# Tuning a nanobody against a bacterial PC4-domain protein

The target was a bacterial transcriptional coactivator p15 (PC4) C-terminal domain-containing protein.

Target sequence: MKQVAQLDVTDNKRLVLSIGEFRGAERVDLRQYVKVKDTDEYIPTPKGINFSAEWIDDFVKMVEKLKEN

Starting nanobody, numbered sequentially along the chain: EVQLVESGGGVVQPGGSLRLSCAASGFTIGDYAMYWYRQAAGIERELIASIISLDITWYVDSVKGRFTISRDNSENTMYLQMNSLRAEDTGLYYCARPEEDDVDPDLLSASDMAYWGQGTLVTVSS

Modelled complex:
Amino acid sequence: MKQVAQLDVTDNKRLVLSIGEFRGAERVDLRQYVKVKDTDEYIPTPKGINFSAEWIDDFVKMVEKLKEN
Amino acid sequence: EVQLVESGGGVVQPGGSLRLSCAASGFTIGDYAMYWYRQAAGIERELIASIISLDITWYVDSVKGRFTISRDNSENTMYLQMNSLRAEDTGLYYCARPEEDDVDPDLLSASDMAYWGQGTLVTVSS
């Protein structure tokens, strides 16, 4: 998976957006990463969603609704 | 009852390979984040690799490209394939599982692991 973007939520937590191949299909992964104590490493956590790259445009449209309030 | 049992450790020359196993009982290994730690003499346990859902993996930089974490749900076993071993890889290797299947600490540490195996010794020497 290749990281596309990140959002620093706290000093210790990030949301990481990634894209890559899984079992022969292109997938998007949006996932919480957490800092490992006493290091500068952030590692993936079980908190996340993974979906087909064919839904990217629909996902963008869904997210844009937040700006319409 | 949750149990983790490591095996596959041994003595190997630099550049050699070993495959460690972590046999799980009392839970389905594919339902939890699973972790490999190692401990050299006189040092605290170091997190070296993790595997979570969808086989998403992470490795500490010192083992990246040399070690591969995997699991086999039909055998309820996690593995660590260790290639191109170096003297600094010598230590006691542990597998670990958190208490819950949805781990969400503010800062991940060894204290977030509820279950540990007894460890398997890896010695890399000429």
């Amino acid at each position: 998976m290749k990281q596309v973007a990140q959002l620093d939520v706290t000093d210790n937590k990030r949301l990481v957006l990634s894209i890559g191949e899984f079992r022969g299909a292109e997938r998007v992964d949006l996932r919480q990463y957490v800092k490992v104590k006493d290091t500068d490493e952030y590692i993936p956590t079980p908190k996340g969603i993974n979906f087909s790259a064919e839904w990217i445009d629909d996902f963008v449209k869904m997210v844009e609704k937040l700006k319409e309030n | 009852e949750v149990q983790l049992v490591e095996s596959g450790g041994g003595v190997v020359q630099p550049g050699g390979s070993l495959r460690l196993s972590c046999a799980a009982s009392g839970f389905t290994i594919g339902d939890y984040a699973m972790y490999w730690y190692r401990q050299a003499a006189g040092i605290e346990r170091e997190l070296i690799a993790s595997i979570i859902s969808l086989d998403i993996t992470w490795y500490v930089d010192s083992v990246k490209g040399r070690f591969t974490i995997s699991r086999d749900n039909s055998e309820n076993t996690m593995y660590l394939q260790m290639n191109s071993l170096r003297a600094e890889d010598t230590g006691l290797y542990y597998c670990a599982r958190p208490e819950e299947d949805d781990v969400d600490p503010d800062l991940l540490s060894a204290s977030d692991m509820a279950y540990w195996g007894q460890g398997t010794l890896v010695t890399v020497s000429s």

All structures and outcomes here were computed from predicted binding interfaces, and none was measured.

## The CDR2 and CDR3 loops

Round 1 made the binder substitutions L54->R/W58->R in CDR2, where L54 had rested against target N50 and W58 against target E41, I43 and P44. With this pair, predicted affinity fell sharply. The variant could not be placed reliably, but two new positive charges near target R31 may have been a poor trade for hydrophobic packing.

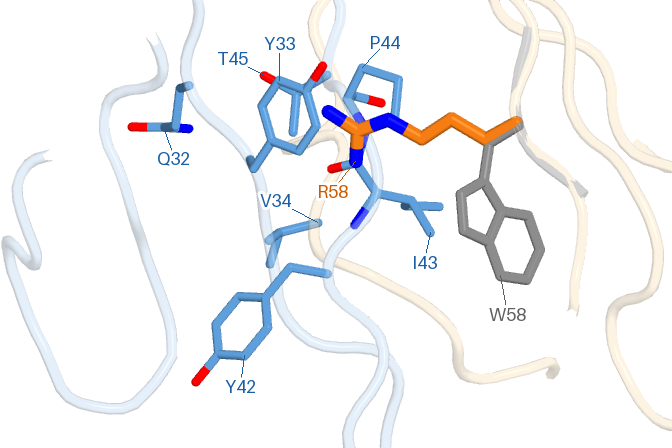
W58->R overlaid on the earlier design's pose near target I43 and P44, with the old side chain gray, the new one orange and target residues blue. Dashes in these pictures mark polar contacts in a single prediction; only those that persist from model to model count as bonds in the text.

Round 2 tried D101->F/D104->G in CDR3. D101 had only grazed target P46, while D104 had formed salt bridges with target K13 and K47 and a hydrogen bond with target Q32. Making these substitutions lowered modelled binding. No dependable pose emerged, though removing the carboxylate between two lysines was a plausible cause.

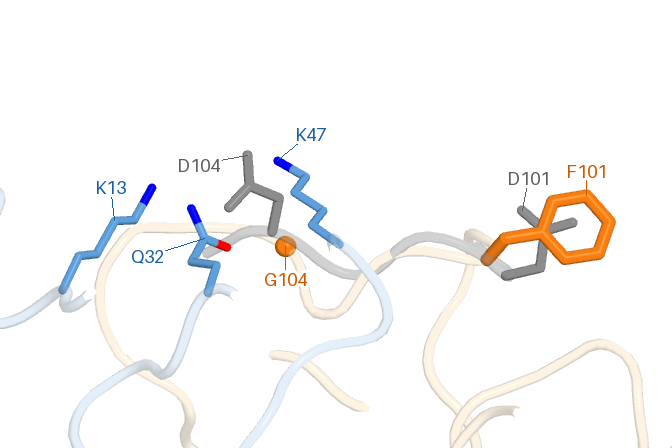
D101->F/D104->G, with target K13, Q32 and K47.

Round 3 tested S53->E/L54->F. S53 had no stable partner, and L54 lay against target N50. The predicted outlook was positive, and this variant became the incumbent, the design to beat. E53 formed a salt bridge with target R31, while F54 reached target F22 as well as N50. Either charge pairing or aromatic packing could have helped.

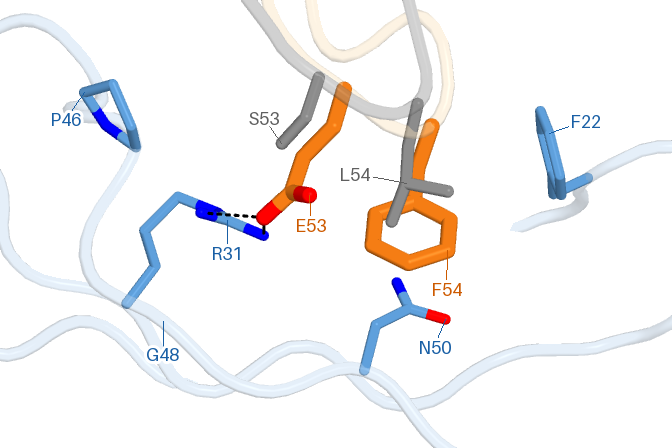
S53->E/L54->F, with target F22, R31 and N50.

Round 4, F54->I/D104->S, replaced the ring on target F22 and N50 and the aspartate between target K13 and K47. Expected affinity dropped steeply. I54 kept only target N50, and S104 hydrogen-bonded to target Q32 and T45 but had no charge to offer the lysines. Binder E53 also lost its salt bridge, so both loops probably suffered.

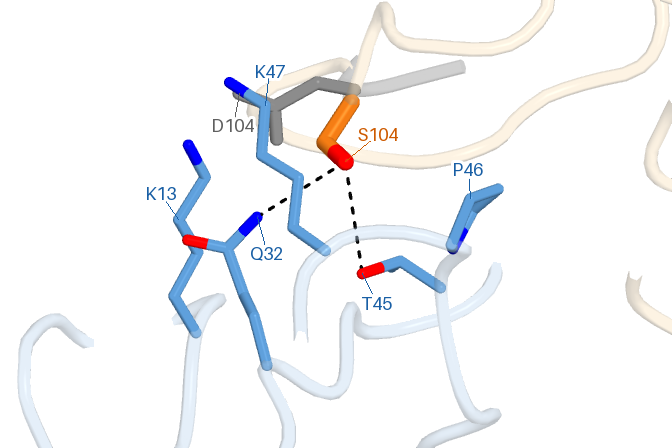
D104->S, with target K13, Q32, T45 and K47.

## Around target N12 and the K35 to P44 stretch

Round 5 introduced E100->S/L107->V. E100 had no lasting target contact, while L107 touched target N12, K35 and K37. Modelled binding went up, and both substitutions joined the incumbent. S100 still lacked a partner, V107 kept target N12 and K37, and binder D106 traded a backbone hydrogen bond to target N12 for another hydrogen bond to that residue. These small shifts did not clearly explain the gain.

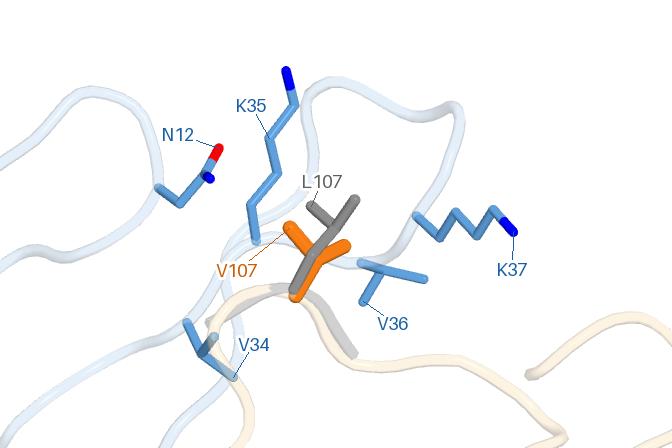
L107->V, with target N12, K35 and K37.

Round 6 tried W58->I/D106->T, replacing the tryptophan over target E41, I43 and P44 and the aspartate bonded to target N12. The computed outlook was strongly negative. There was no trustworthy pose to inspect, but isoleucine probably could not cover the same surface as a broad indole ring.

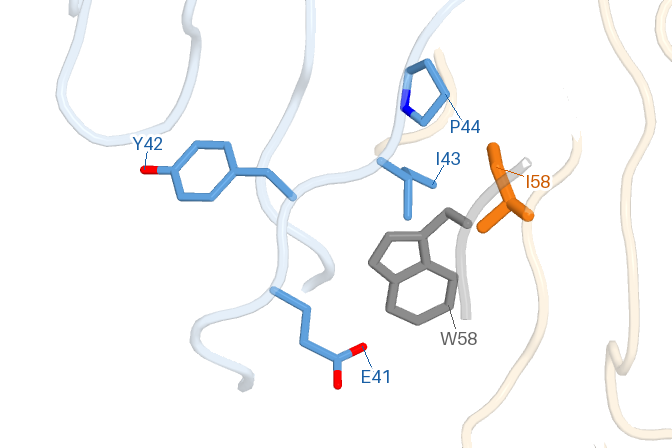
W58->I, with target E41, I43 and P44.

Round 7 changed the same positions, starting from the same contacts, with W58->S/D106->W. Predicted affinity again decreased greatly. S58 still touched target I43 and P44, and W106 leaned on target N12 without a hydrogen bond. Serine buries far less surface than tryptophan, so its surviving contacts may have been worth little.

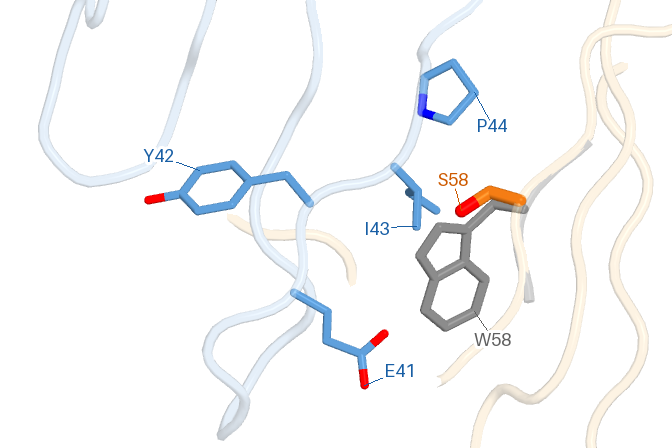
W58->S, with target E41, I43 and P44.

Round 8 made E53->Q/L108->E. E53 had paired with target R31, while L108 sat on target I43 and made backbone-to-backbone hydrogen bonds with target K35 and K37. Modelled binding went far down, and no convincing pose remained. Putting a carboxylate against nonpolar target I43 was a likely cost, perhaps compounded by neutralizing E53.

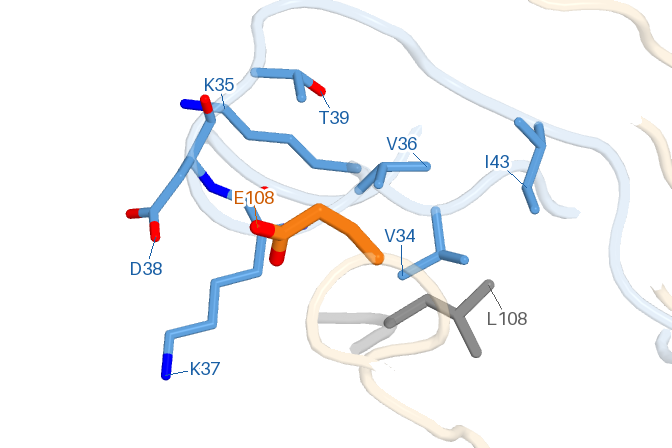
L108->E overlaid on the earlier design's pose, with target K35, V36, K37 and I43.

## Target R31 and the K13 and K47 pair

Round 9 tested D55->Y/D104->L. D55 had touched target F22, and D104 had engaged target K13, K47 and Q32. The predicted outlook was much worse. Y55 added packing and a hydrogen bond with target N50, but L104 merely rested on target T45 and P46, and binder E53 lost its bridge to target R31. The missing charge pairs probably outweighed the additions.

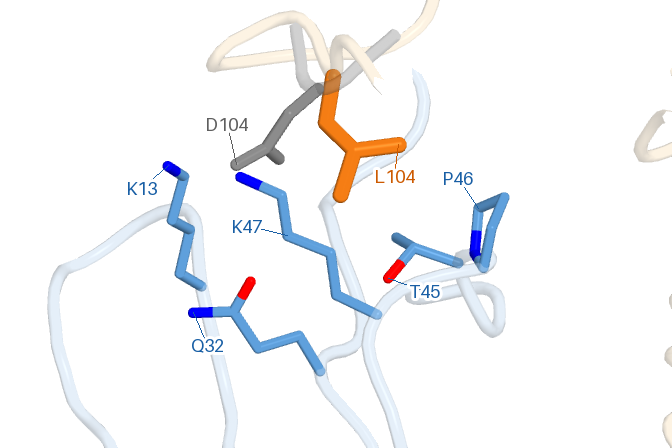
D104->L, with target K13, T45, P46 and K47.

Round 10, E53->M/S109->G, changed the partner of target R31 and a serine lying against target K37. Expected affinity stayed about level, and the incumbent stood. M53 settled on target P46, while G109 scarcely reached target K37. The E53 salt bridge therefore seemed replaceable, perhaps because new packing compensated.

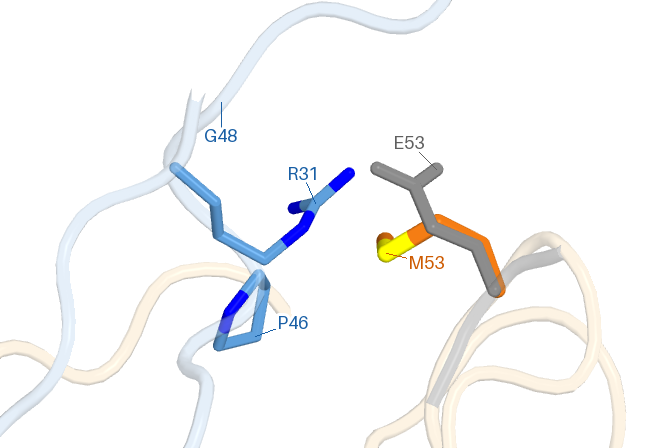
E53->M, with target R31 and P46.

Round 11 tried I56->R/S109->D. I56 had contacted target M1, R31 and P44, and S109 target K37. Modelled binding hardly moved, so neither substitution was kept. R56 gained a salt bridge to target D29 and a hydrogen bond to target Y33, possibly offset by repulsion from target R31. D109 stayed against target K37.

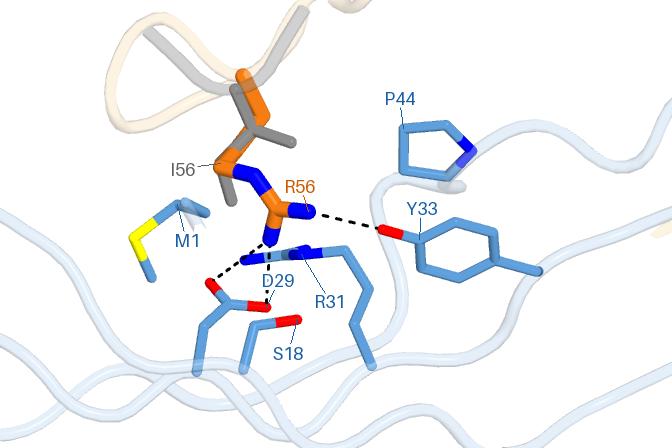
I56->R, with target M1, D29, R31 and Y33.

Round 12 made I52->D/S109->N, where I52 had nestled against target R31 and P44, and S109 against target K37. The computed outlook was far poorer, and the binder's placement was uncertain. Since position 109 had accepted other residues, burying a charge at 52 was the likelier problem, even with an arginine nearby.

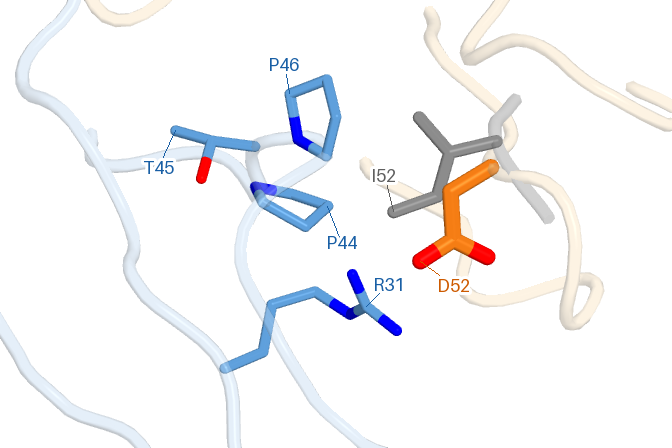
I52->D, with target R31, P44 and P46.

Round 13, F54->V/D104->L, revisited the contacts with target F22 and N50 and with target K13, K47 and Q32. Predicted affinity decreased heavily. V54 only brushed target R31, and L104 touched target T45 and K47 without salt bridges. As in round 4, the ring and the charge left together, so their shares could not be separated.

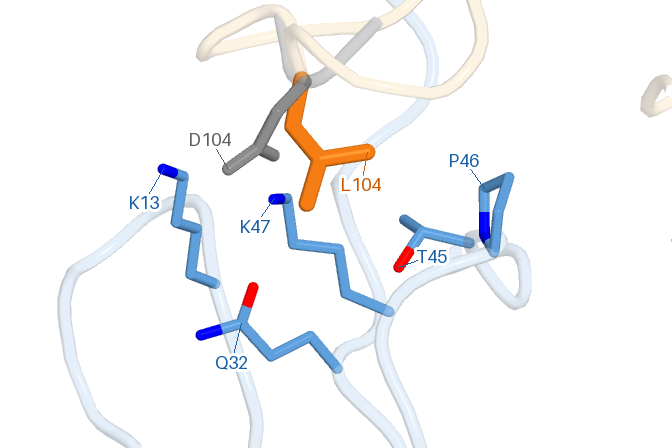
D104->L, with target K13, Q32, T45 and K47.

## CDR3 along target V34 to K37

Round 14 tested D104->E/V107->D. D104 had bridged target K13 and K47, and V107 had touched target N12 and K37. Modelled binding fell a long way. E104 paired only with target K13, and although D107 gained a backbone hydrogen bond to target K37, binder L108 lost its own to target K35. The longer acid, the added charge or both may have shifted the loop.

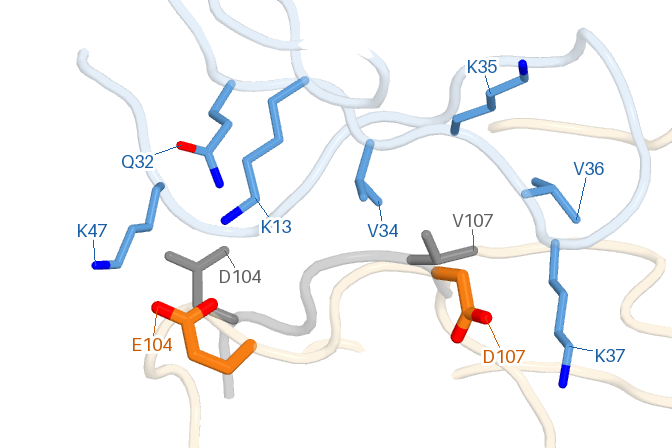
D104->E/V107->D, with target K13, K35, K37 and K47.

Round 15 tried D106->T/V107->L, changing the hydrogen-bond partner of target N12 and the valine against target N12 and K37. The predicted outlook was negative. L107 regained target K35, but T106 only skimmed target N12, K13 and V34. Losing the hydrogen bond may have hurt, as may undoing part of round 5.

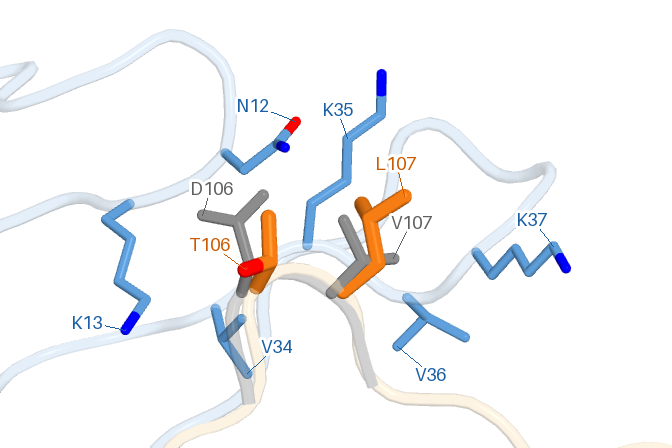
D106->T/V107->L, with target N12, K13, K35 and K37.

Round 16 made D101->E/L108->I. D101 had grazed target P46, while L108 lay on target I43 with its backbone bonded to target K35 and K37. Expected affinity increased, making this the incumbent. E101 remained peripheral, whereas I108 kept leucine's contacts and added target V34 and V36. A closer hydrophobic fit was the likely reason, though neither substitution was tested alone.

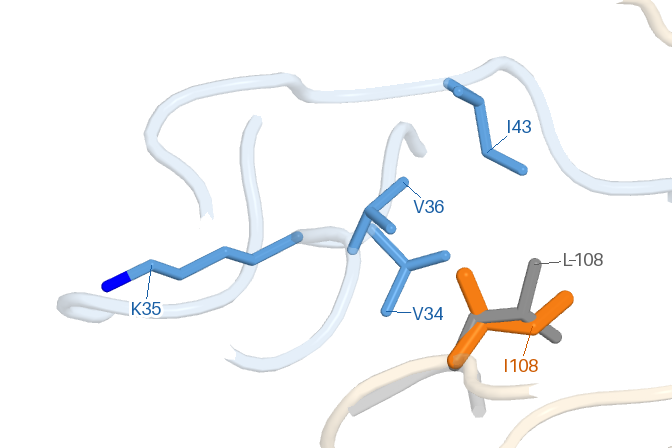
L108->I, with target V34, V36 and I43.

## CDR3 beside target N12 and K13

Round 17 tried D102->I/P105->D. D102 had no regular partner, and P105 had a backbone hydrogen bond to target K13. Modelled binding went down. I102 and D105 made only glancing contact with target K47 and V34, respectively, and target K13 switched its salt bridge from binder D104 to D106. Proline's rigidity may have helped position the loop.

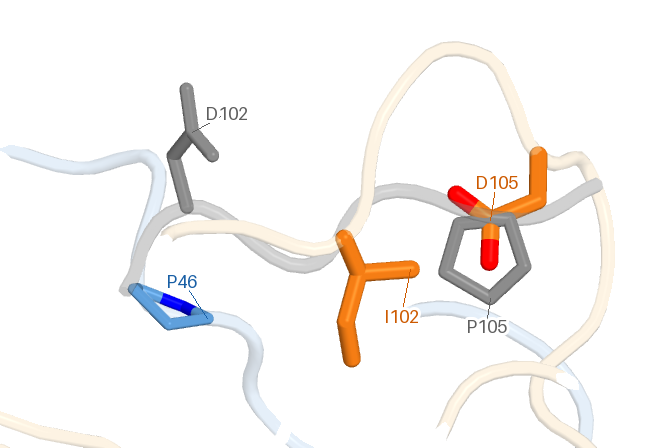
D102->I/P105->D, with target P46.

Round 18, P105->L/D106->F, replaced the same proline and the aspartate bonded to target N12. The computed outlook was decidedly worse, by a wide margin. L105 kept the backbone bond to target K13, but F106 only leaned on target N12, and binder D104 lost its hydrogen bond to target Q32. Lost polar contacts and a looser loop could both have contributed.

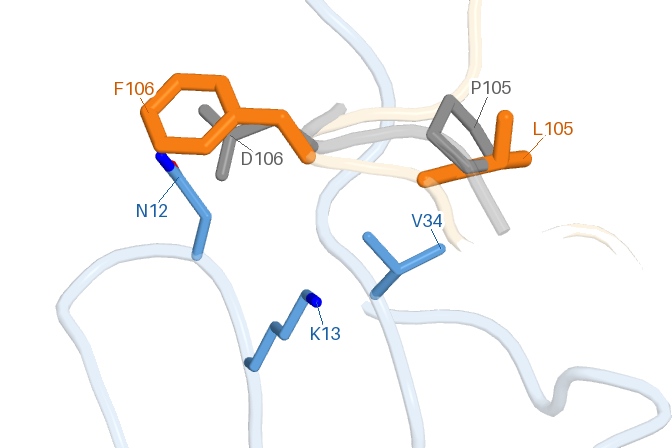
P105->L/D106->F, with target N12, K13 and V34.

## The whole interface

The best design came from round 16 and carried S53->E/L54->F/E100->S/D101->E/L107->V/L108->I. Its predicted binding was far better than the starting design's, with moderate confidence in the modelled interface.

Final sequence: EVQLVESGGGVVQPGGSLRLSCAASGFTIGDYAMYWYRQAAGIERELIASIIEFDITWYVDSVKGRFTISRDNSENTMYLQMNSLRAEDTGLYYCARPESEDVDPDVISASDMAYWGQGTLVTVSS

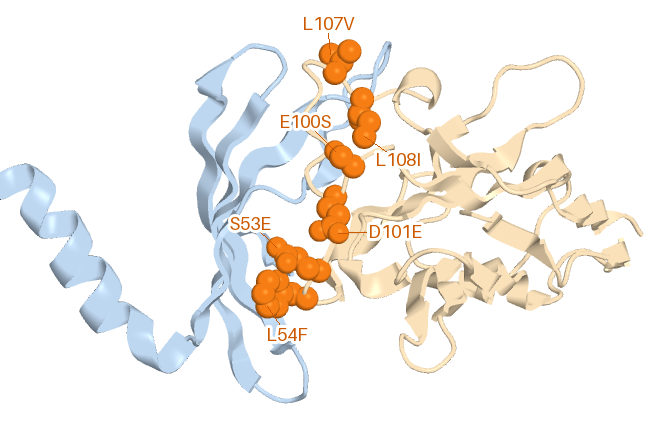
The final complex, with the target pale blue, the binder pale orange and side chains that differ from the start as orange spheres.

Because substitutions came in pairs, preferences at single positions remained inferences. In the binder's CDR3, the predictions favored aspartate at 104 to engage target K13, K47 and Q32, and every variant that replaced it fared worse, even with glutamate. They also favored proline at 105, aspartate at 106 for target N12, and a compact valine at 107. At 108 they favored isoleucine, its side chain on target V34, V36 and I43 and its backbone paired with target K35 and K37.

In CDR2, the predictions favored a hydrophobic residue at 52 against target R31 and P44, phenylalanine at 54 against target F22 and N50, and tryptophan at 58 over target I43 and P44. Binder positions 53, 56 and 109 looked more forgiving. The predictions argued against putting charges at 52, 54, 58, 107 or 108, shrinking either aromatic ring, or giving up the aspartates at 104 and 106.